# Fitting a helical minibinder to a streptococcal TetR/AcrR regulator

How do you cover a protein surface where greasy side chains lie among charged ones? Burying a leucine is usually favorable, but burying a glutamate or lysine means stripping away its water, and a binder must offer something in return. The site considered here, on a TetR/AcrR family transcriptional regulator from Streptococcus, poses this problem across a helical face and its neighboring loops.

The target sequence is: MRKEALTETQKDIQQAFITLWGTIPANKIRVKGVCEATPIARSTFYTYYDSIEELKADIEERTIQDLVAINRKLFRRPIQQVTDILFVETTLAYVTAHHHIFHAFLVAQTNLAFTELWKRAIKEEFSLLFRDNGIRKDDFLLEIFAASVVAAISYQLKKPEMSLDSKDINQLIFKILS

The starting binder, 76 residues long, is: GLEELERLLRLAEAAAVAAAEALLEVLLDDDDASDEEIDQAVEDFRAAYSIYRSVLRRYIEERRREERRGGGGHRN

A model of the two together, with the target as the first chain:
Amino acid sequence: MRKEALTETQKDIQQAFITLWGTIPANKIRVKGVCEATPIARSTFYTYYDSIEELKADIEERTIQDLVAINRKLFRRPIQQVTDILFVETTLAYVTAHHHIFHAFLVAQTNLAFTELWKRAIKEEFSLLFRDNGIRKDDFLLEIFAASVVAAISYQLKKPEMSLDSKDINQLIFKILS
Amino acid sequence: GLEELERLLRLAEAAAVAAAEALLEVLLDDDDASDEEIDQAVEDFRAAYSIYRSVLRRYIEERRREERRGGGGHRN
Repeated sequence: MRKEALTETQKDIQQAFITLWGTIPANKIRVKGVCEATPIARSTFYTYYDSIEELKADIEERTIQDLVAINRKLFRRPIQQVTDILFVETTLAYVTAHHHIFHAFLVAQTNLAFTELWKRAIKEEFSLLFRDNGIRKDDFLLEIFAASVVAAISYQLKKPEMSLDSKDINQLIFKILS
Repeated sequence: GLEELERLLRLAEAAAVAAAEALLEVLLDDDDASDEEIDQAVEDFRAAYSIYRSVLRRYIEERRREERRGGGGHRN
């Protein structure tokens, strides 16, 4: 079930948090700092979130829910279209449109909770895709595939001049499942 | 030069972001989007992203060339 739409104030709070995550150590991010960066009163922050940890989790979950929603829409298509082009291109598009979140969590300061959520989502979505198409894939291969997707995107963000084009990324990651 | 490549890079990046946003609108905000609309938005993004990557590589190469040319004088 998808979360309720963000209010404009929540969008501002989340943007302030992502900016801080990208610029200072995670353990130095405090409610006061987020409130100053937004800006808002502390009482306004506490209207939406009980803690920095809850705010962080909300960003992580909403981001992954968007990717899952995209995948669920696309995974209705013939499986070869999904595996040949649609999954990689739409994942890259999402990362491109939300570059600030992905750069903060994957490059500036690694967010392990986020990467684990994303790998779990990829693994679950592809497990359902293959099952719905009558294809069995070993759990270990799905685990390694999910990890490879996150690693490929992370590398693309860290070293864009060294990155492969989307077609080559696609061939490499799906070779794991062949 | 580097100034011109930087301008082209900003334009190419903006175009890739715009194409990505248009694709996400079709995928997340339009429950009735047809396969054809999705495919067109995917192709538009692929094209813009490819141009962006090409310009980015050229910019990084040129920046590195300028660093090599100026390294001795600049750092001394």

Every structure and outcome below is a model's prediction, plausible but untested by experiment.

The binder's first helix lays Ala20, Leu23, Leu24, Leu27 and Leu28 against the target's helical face. Its second helix runs from the target's Arg77, past Glu89 and Leu92, to a loop carrying Pro160 and Glu161. Each variant is compared with the reference, the best design up to that point, which is initially the starting binder.

## The Glu161 loop and the Ile70 patch

What does R57T do at the edge of the interface? The binder's Arg57 only brushes the target's Glu161 and Ser163. With threonine there, predicted affinity decreases, and the mutation is dropped. Thr57 finds no lasting partner and the binder adopts a different pose. A long, positive side chain may help orient the binder near the acidic loop even without close contact.

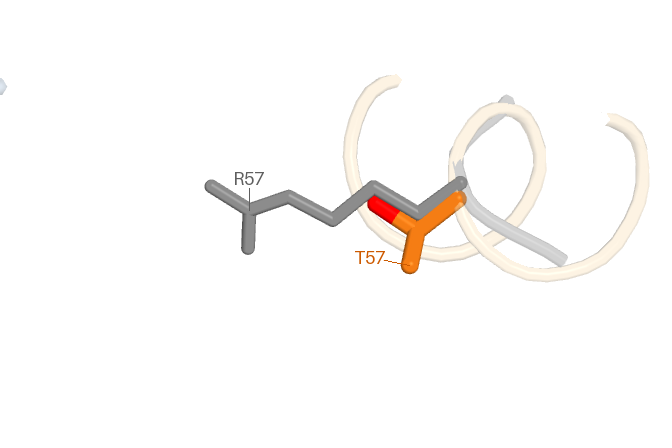
R57T with the old binder overlaid on the new pose and no target residue near enough to draw; in the close-ups, old side chains are gray, new ones orange and target residues blue. Dashes in these pictures mark polar contacts in a single prediction; the text goes by what most predictions agree on, which may be fewer bonds.

How does the helical face respond to L27M? The binder's Leu27 nestles against the target's Ile70, Leu74 and Thr90. Predicted affinity falls sharply, so leucine stays. The model cannot place this variant reliably, leaving no new contacts to interpret. Methionine is also hydrophobic, but it is unbranched and more flexible, and this patch may depend on leucine's particular shape.

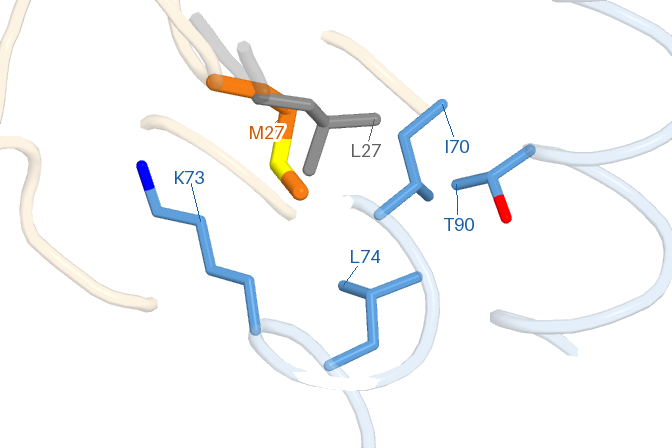
L27M overlaid on the reference pose, beside the target's Ile70, Lys73, Leu74 and Thr90.

What happens when R57F brings an aromatic ring to the loop? It replaces the binder arginine that grazes the target's Glu161 and Ser163. The result is a large decrease in predicted affinity, and the reference stands. Phe57 grazes the same residues, but the binder's Arg64 loses its salt bridge to Glu161. Like threonine, phenylalanine removes a positive charge, and it probably finds little to bury in this polar setting.

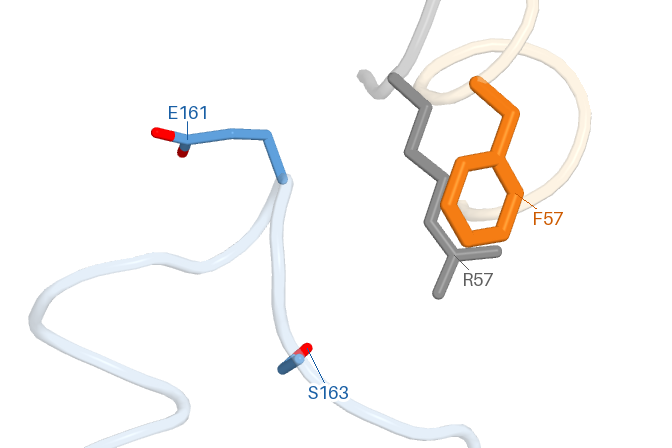
R57F next to the target's Glu161 and Ser163.

## Around Tyr94 and Ala93

What comes of enlarging a helix 1 side chain with L24F? The binder's Leu24 rests on the target's Tyr94. Predicted affinity drops steeply, and the variant is set aside. Phe24 ends up against another part of the target, formed by Ala151, Ala152, Tyr155 and Leu172. The binder also loses the contact of its Tyr49 with the target's Leu92 and the salt bridge from its Arg64. The ring seems to favor a rival hydrophobic patch at the expense of the original arrangement.

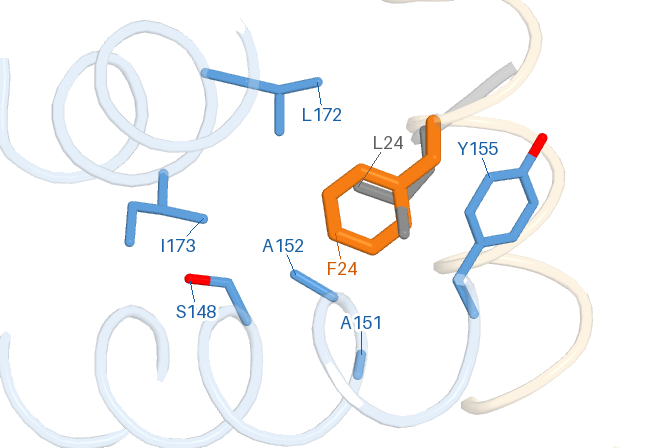
L24F with the old binder overlaid on the new pose, near the target's Ala151, Ala152, Tyr155 and Leu172.

And L24I, which keeps the size but moves the branch? Again the binder gives up the leucine that meets the target's Tyr94. This variant has much lower predicted affinity and is discarded. Ile24 holds no consistent contact, and the pose slips: the binder's Val42, Phe45 and Tyr49 part from the target's Glu89, Thr96 and Leu92, respectively. Branching next to the backbone may keep isoleucine from reaching the tyrosine.

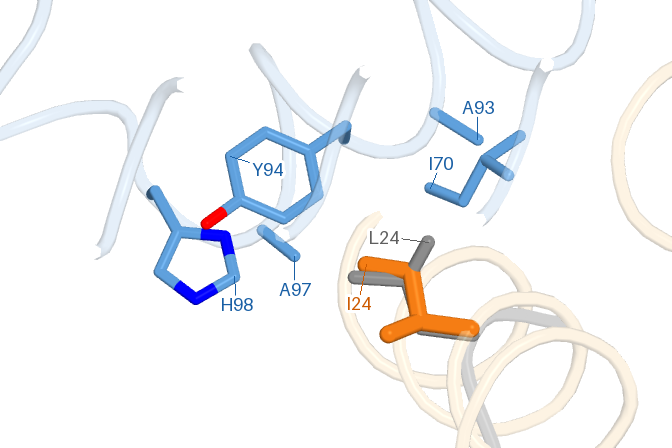
L24I among the target's Ile70, Ala93, Tyr94, Ala97 and His98.

On helix 2, what is the effect of F45I? The binder's Phe45 spreads across the target's Leu92, Ala93 and Thr96. Predicted affinity is essentially unchanged, so phenylalanine is retained. Ile45 merely skims Ala93. The binder's Leu56 gains contact with the target's Glu161, while its Tyr49 leaves Leu92 and its Arg64 salt bridge breaks. The contacts do not explain why these losses cost so little.

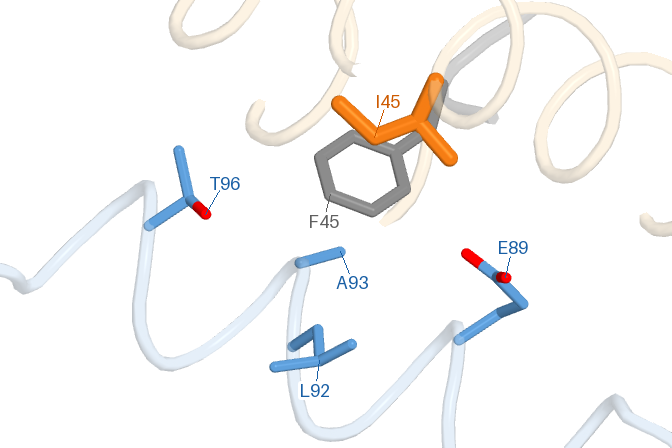
F45I facing the target's Glu89, Leu92, Ala93 and Thr96.

How does a flexible chain fare in L24M? It takes the place of the binder leucine lying against the target's Tyr94. Predicted affinity decreases, though less than with phenylalanine or isoleucine, and Leu24 remains. The pose shifts, bringing Met24 to the target's Ala152, Tyr155 and Leu172, and the binder loses the same Tyr49 and Arg64 interactions as in L24F. Hydrophobicity alone apparently does not hold this position in place.

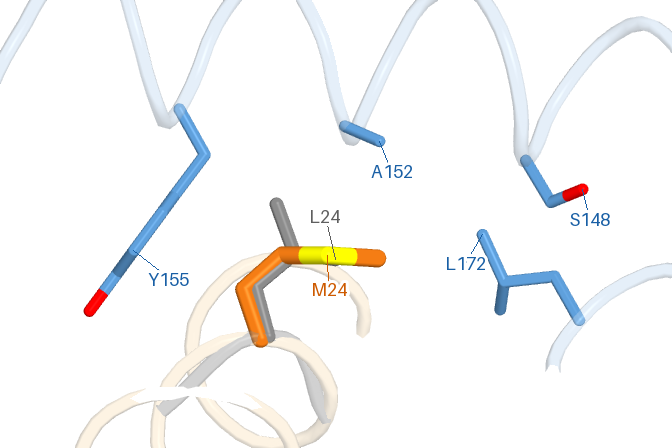
L24M with the old binder overlaid on the new pose, near the target's Ser148, Ala152, Tyr155 and Leu172.

What about F45L? This removes the binder ring that covers the target's Leu92, Ala93 and Thr96. Predicted affinity holds roughly level, and the reference is kept. Leu45 retains only Ala93, and the Arg64 salt bridge is lost. New contacts from the binder's Leu24 to the target's Ala93, and from its Leu56 to Glu161, may compensate.

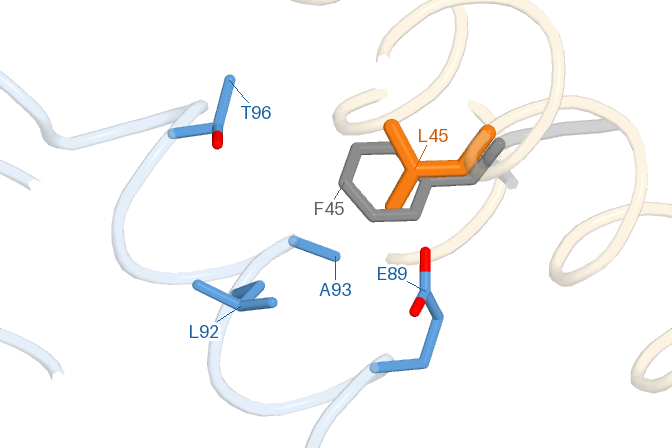
F45L alongside the target's Glu89, Leu92, Ala93 and Thr96.

## From Thr90 to the loop

What follows from trimming a side chain with L27A? The binder's Leu27 fills the space by the target's Ile70, Leu74 and Thr90. Predicted affinity goes down, and alanine is not adopted. The binder takes up another pose, with Ala27 against the target's Leu172. Together with the methionine result, this suggests that leucine anchors the helix through both bulk and shape.

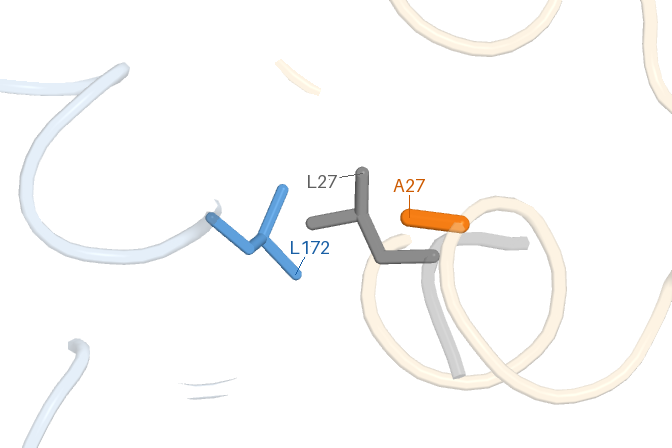
L27A with the old binder overlaid on the new pose, next to the target's Leu172.

How does R57K, one positive residue for another, compare? The binder's arginine lies just within reach of the target's Glu161 and Ser163. There is no appreciable change in predicted affinity, and arginine stays. Lys57 makes the same glancing contacts, and elsewhere the binder's Val42 picks up the target's Leu86. Lysine is tolerated where threonine and phenylalanine are not, so a long, positive side chain is probably what matters.

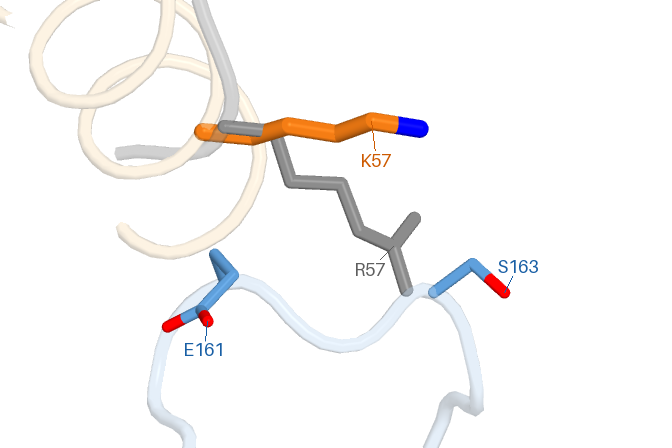
R57K by the target's Glu161 and Ser163.

## Helix 1 along Thr90 to His98

What does a polar amide do in L23Q? The binder's Leu23 leans on the target's Thr90. Predicted affinity increases, and this variant becomes the reference. Gln23 lies against the target's Ala93. The target's Lys73 gains a backbone hydrogen bond with the binder's Leu27 and a contact with its Ile38. The binder's Val42 also reaches the target's Leu86, although Leu27 lets go of Leu74. Glutamine can pack with its carbon chain while keeping its tip hydrated, which may let both helices settle more comfortably.

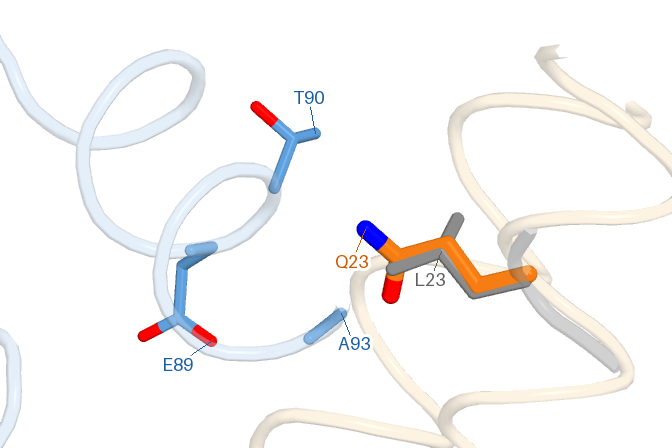
L23Q near the target's Glu89, Thr90 and Ala93.

What is the consequence of E21A? The binder's Glu21 has only a marginal contact with the target's Ala97. Predicted affinity decreases greatly, so glutamate is kept. The model finds no dependable placement for the variant, and so faint a contact cannot explain that. The glutamate might instead support the binder's own structure or its charge balance.

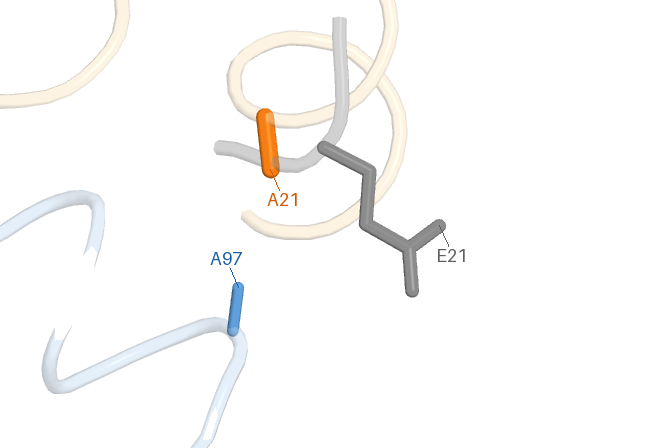
E21A overlaid on the reference pose, beside the target's Ala97.

How does a negative charge behave in L24E? The binder's Leu24 still sits on the target's Tyr94. With glutamate, predicted affinity rises, and the reference now carries L23Q/L24E. Glu24 keeps the Tyr94 contact and also lies against the target's His98, to which it hydrogen bonds. The binder's Arg53 gains a hydrogen bond to the backbone of the target's Leu164, while the bond between Leu27 and Lys73 disappears.

The carboxylate comes close to the target's Asp66, a like charge, but the gains apparently outweigh the repulsion. Glutamate probably supplies a directional interaction that phenylalanine, isoleucine and methionine cannot. Those were tried before Gln23 was present, however, so the comparison is imperfect.

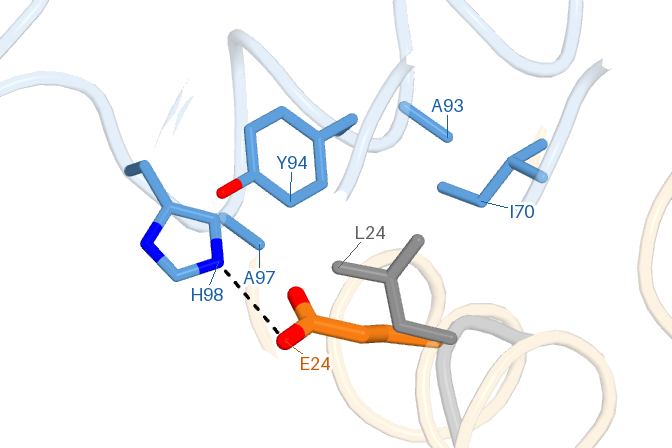
L24E among the target's Ile70, Ala93, Tyr94, Ala97 and His98.

## Around Leu92, Thr96 and Glu89

What does F45L do with Gln23 and Glu24 in place? The binder's Phe45 still spans the target's Leu92, Ala93 and Thr96. This time predicted affinity falls heavily, and the ring stays. Leu45 again keeps only Ala93. The binder's Leu27 regains its backbone bond to the target's Lys73, but its Arg46 comes near the target's like-charged Lys167. The compensating contact from Leu24 seen earlier is no longer available, which may help explain how the same mutation can be neutral in one design and costly in another.

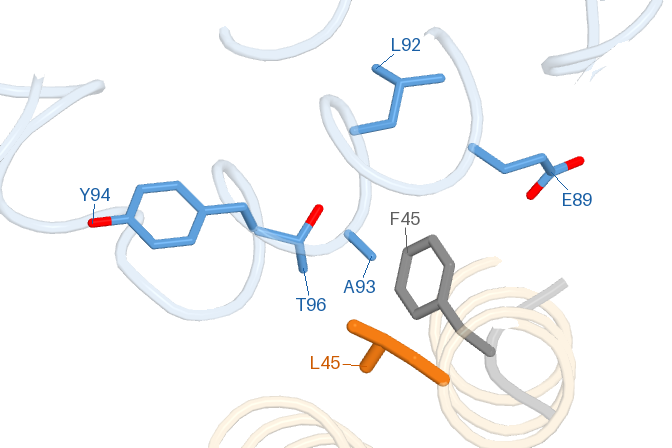
L45 replacing phenylalanine in F45L, with the target's Glu89, Leu92, Ala93, Tyr94 and Thr96.

What about shrinking the neighboring aromatic residue with Y49S? The binder's Tyr49 contacts the target's Leu92 and hydrogen bonds to its Gln156. Predicted affinity stays about the same, and tyrosine is retained. Ser49 has no persistent partner, and the binder's Arg53 loses its hydrogen bonds to the backbone of the target's Pro160, Met162 and Leu164. The contacts give no reason why so much can go with so little effect.

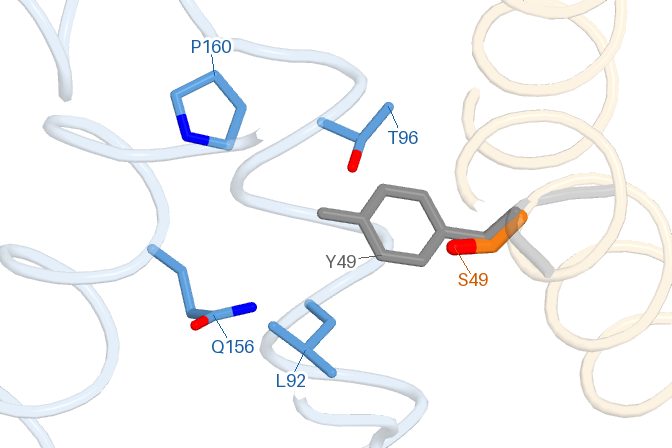
Y49S with the target's Leu92, Thr96, Gln156 and Pro160.

How does a longer reach play out in A16K? The binder's Ala16 only just meets the target's Thr96. The variant is about equal in predicted affinity and is not carried forward. Lys16 rests more fully on Thr96 but forms no salt bridge, so this peripheral contact probably adds little.

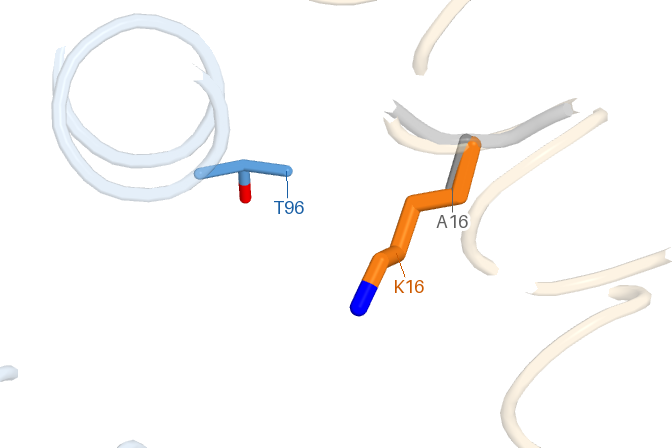
A16K next to the target's Thr96.

What does the extra carbon of V42I change? The binder's Val42 sits against the target's Leu86 and Glu89. Predicted affinity hardly moves, leaving valine in place. Ile42 contacts the target's Thr90 instead, apparently trading one modest patch for another.

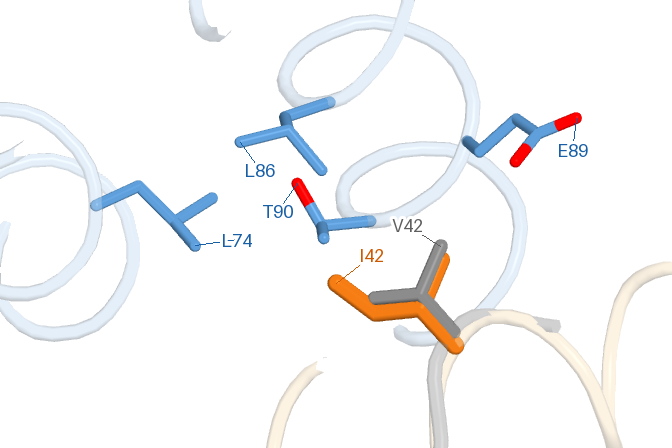
V42I surrounded by the target's Leu74, Leu86, Glu89 and Thr90.

## What this target wants

The best design is L23Q/L24E, with a confidently modelled interface and a predicted affinity far above that of the start. In this model, its Gln23 rests on the target's Thr90.

Its sequence is: GLEELERLLRLAEAAAVAAAEAQEEVLLDDDDASDEEIDQAVEDFRAAYSIYRSVLRRYIEERRREERRGGGGHRN

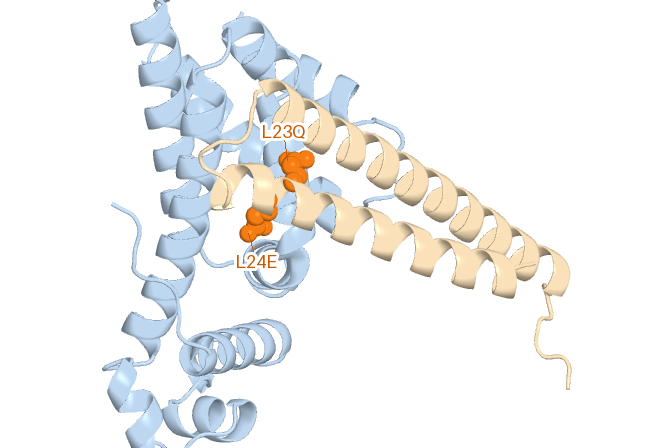
The final complex, with the target pale blue, the binder pale orange and the side chains that differ from the start as orange spheres.

On the binder's first helix, the predictions favor leucine at 27 against the target's Ile70 and Thr90, glutamine at 23, and a glutamate at 24 that can lie on the target's Tyr94 and bond to His98. They also favor keeping the binder's Glu21, despite its faint contact. On the second helix, they favor phenylalanine at 45 over the target's Leu92, Ala93 and Thr96, at least once Gln23 and Glu24 are present, and arginine or lysine at 57 near the target's Glu161.

The binder's Ala20 and Leu28 add packing, and its Asp35 and Asp39 form salt bridges with the target's Arg77, but these were never varied. Binder positions 16, 42 and 49 each tolerate the substitution tried.

The predictions argue against phenylalanine, isoleucine or methionine at 24, methionine or alanine at 27, and losing the positive charge at 57. Overall, they favor well-fitted hydrophobic anchors, with polar side chains beside them where the target's own surface is polar.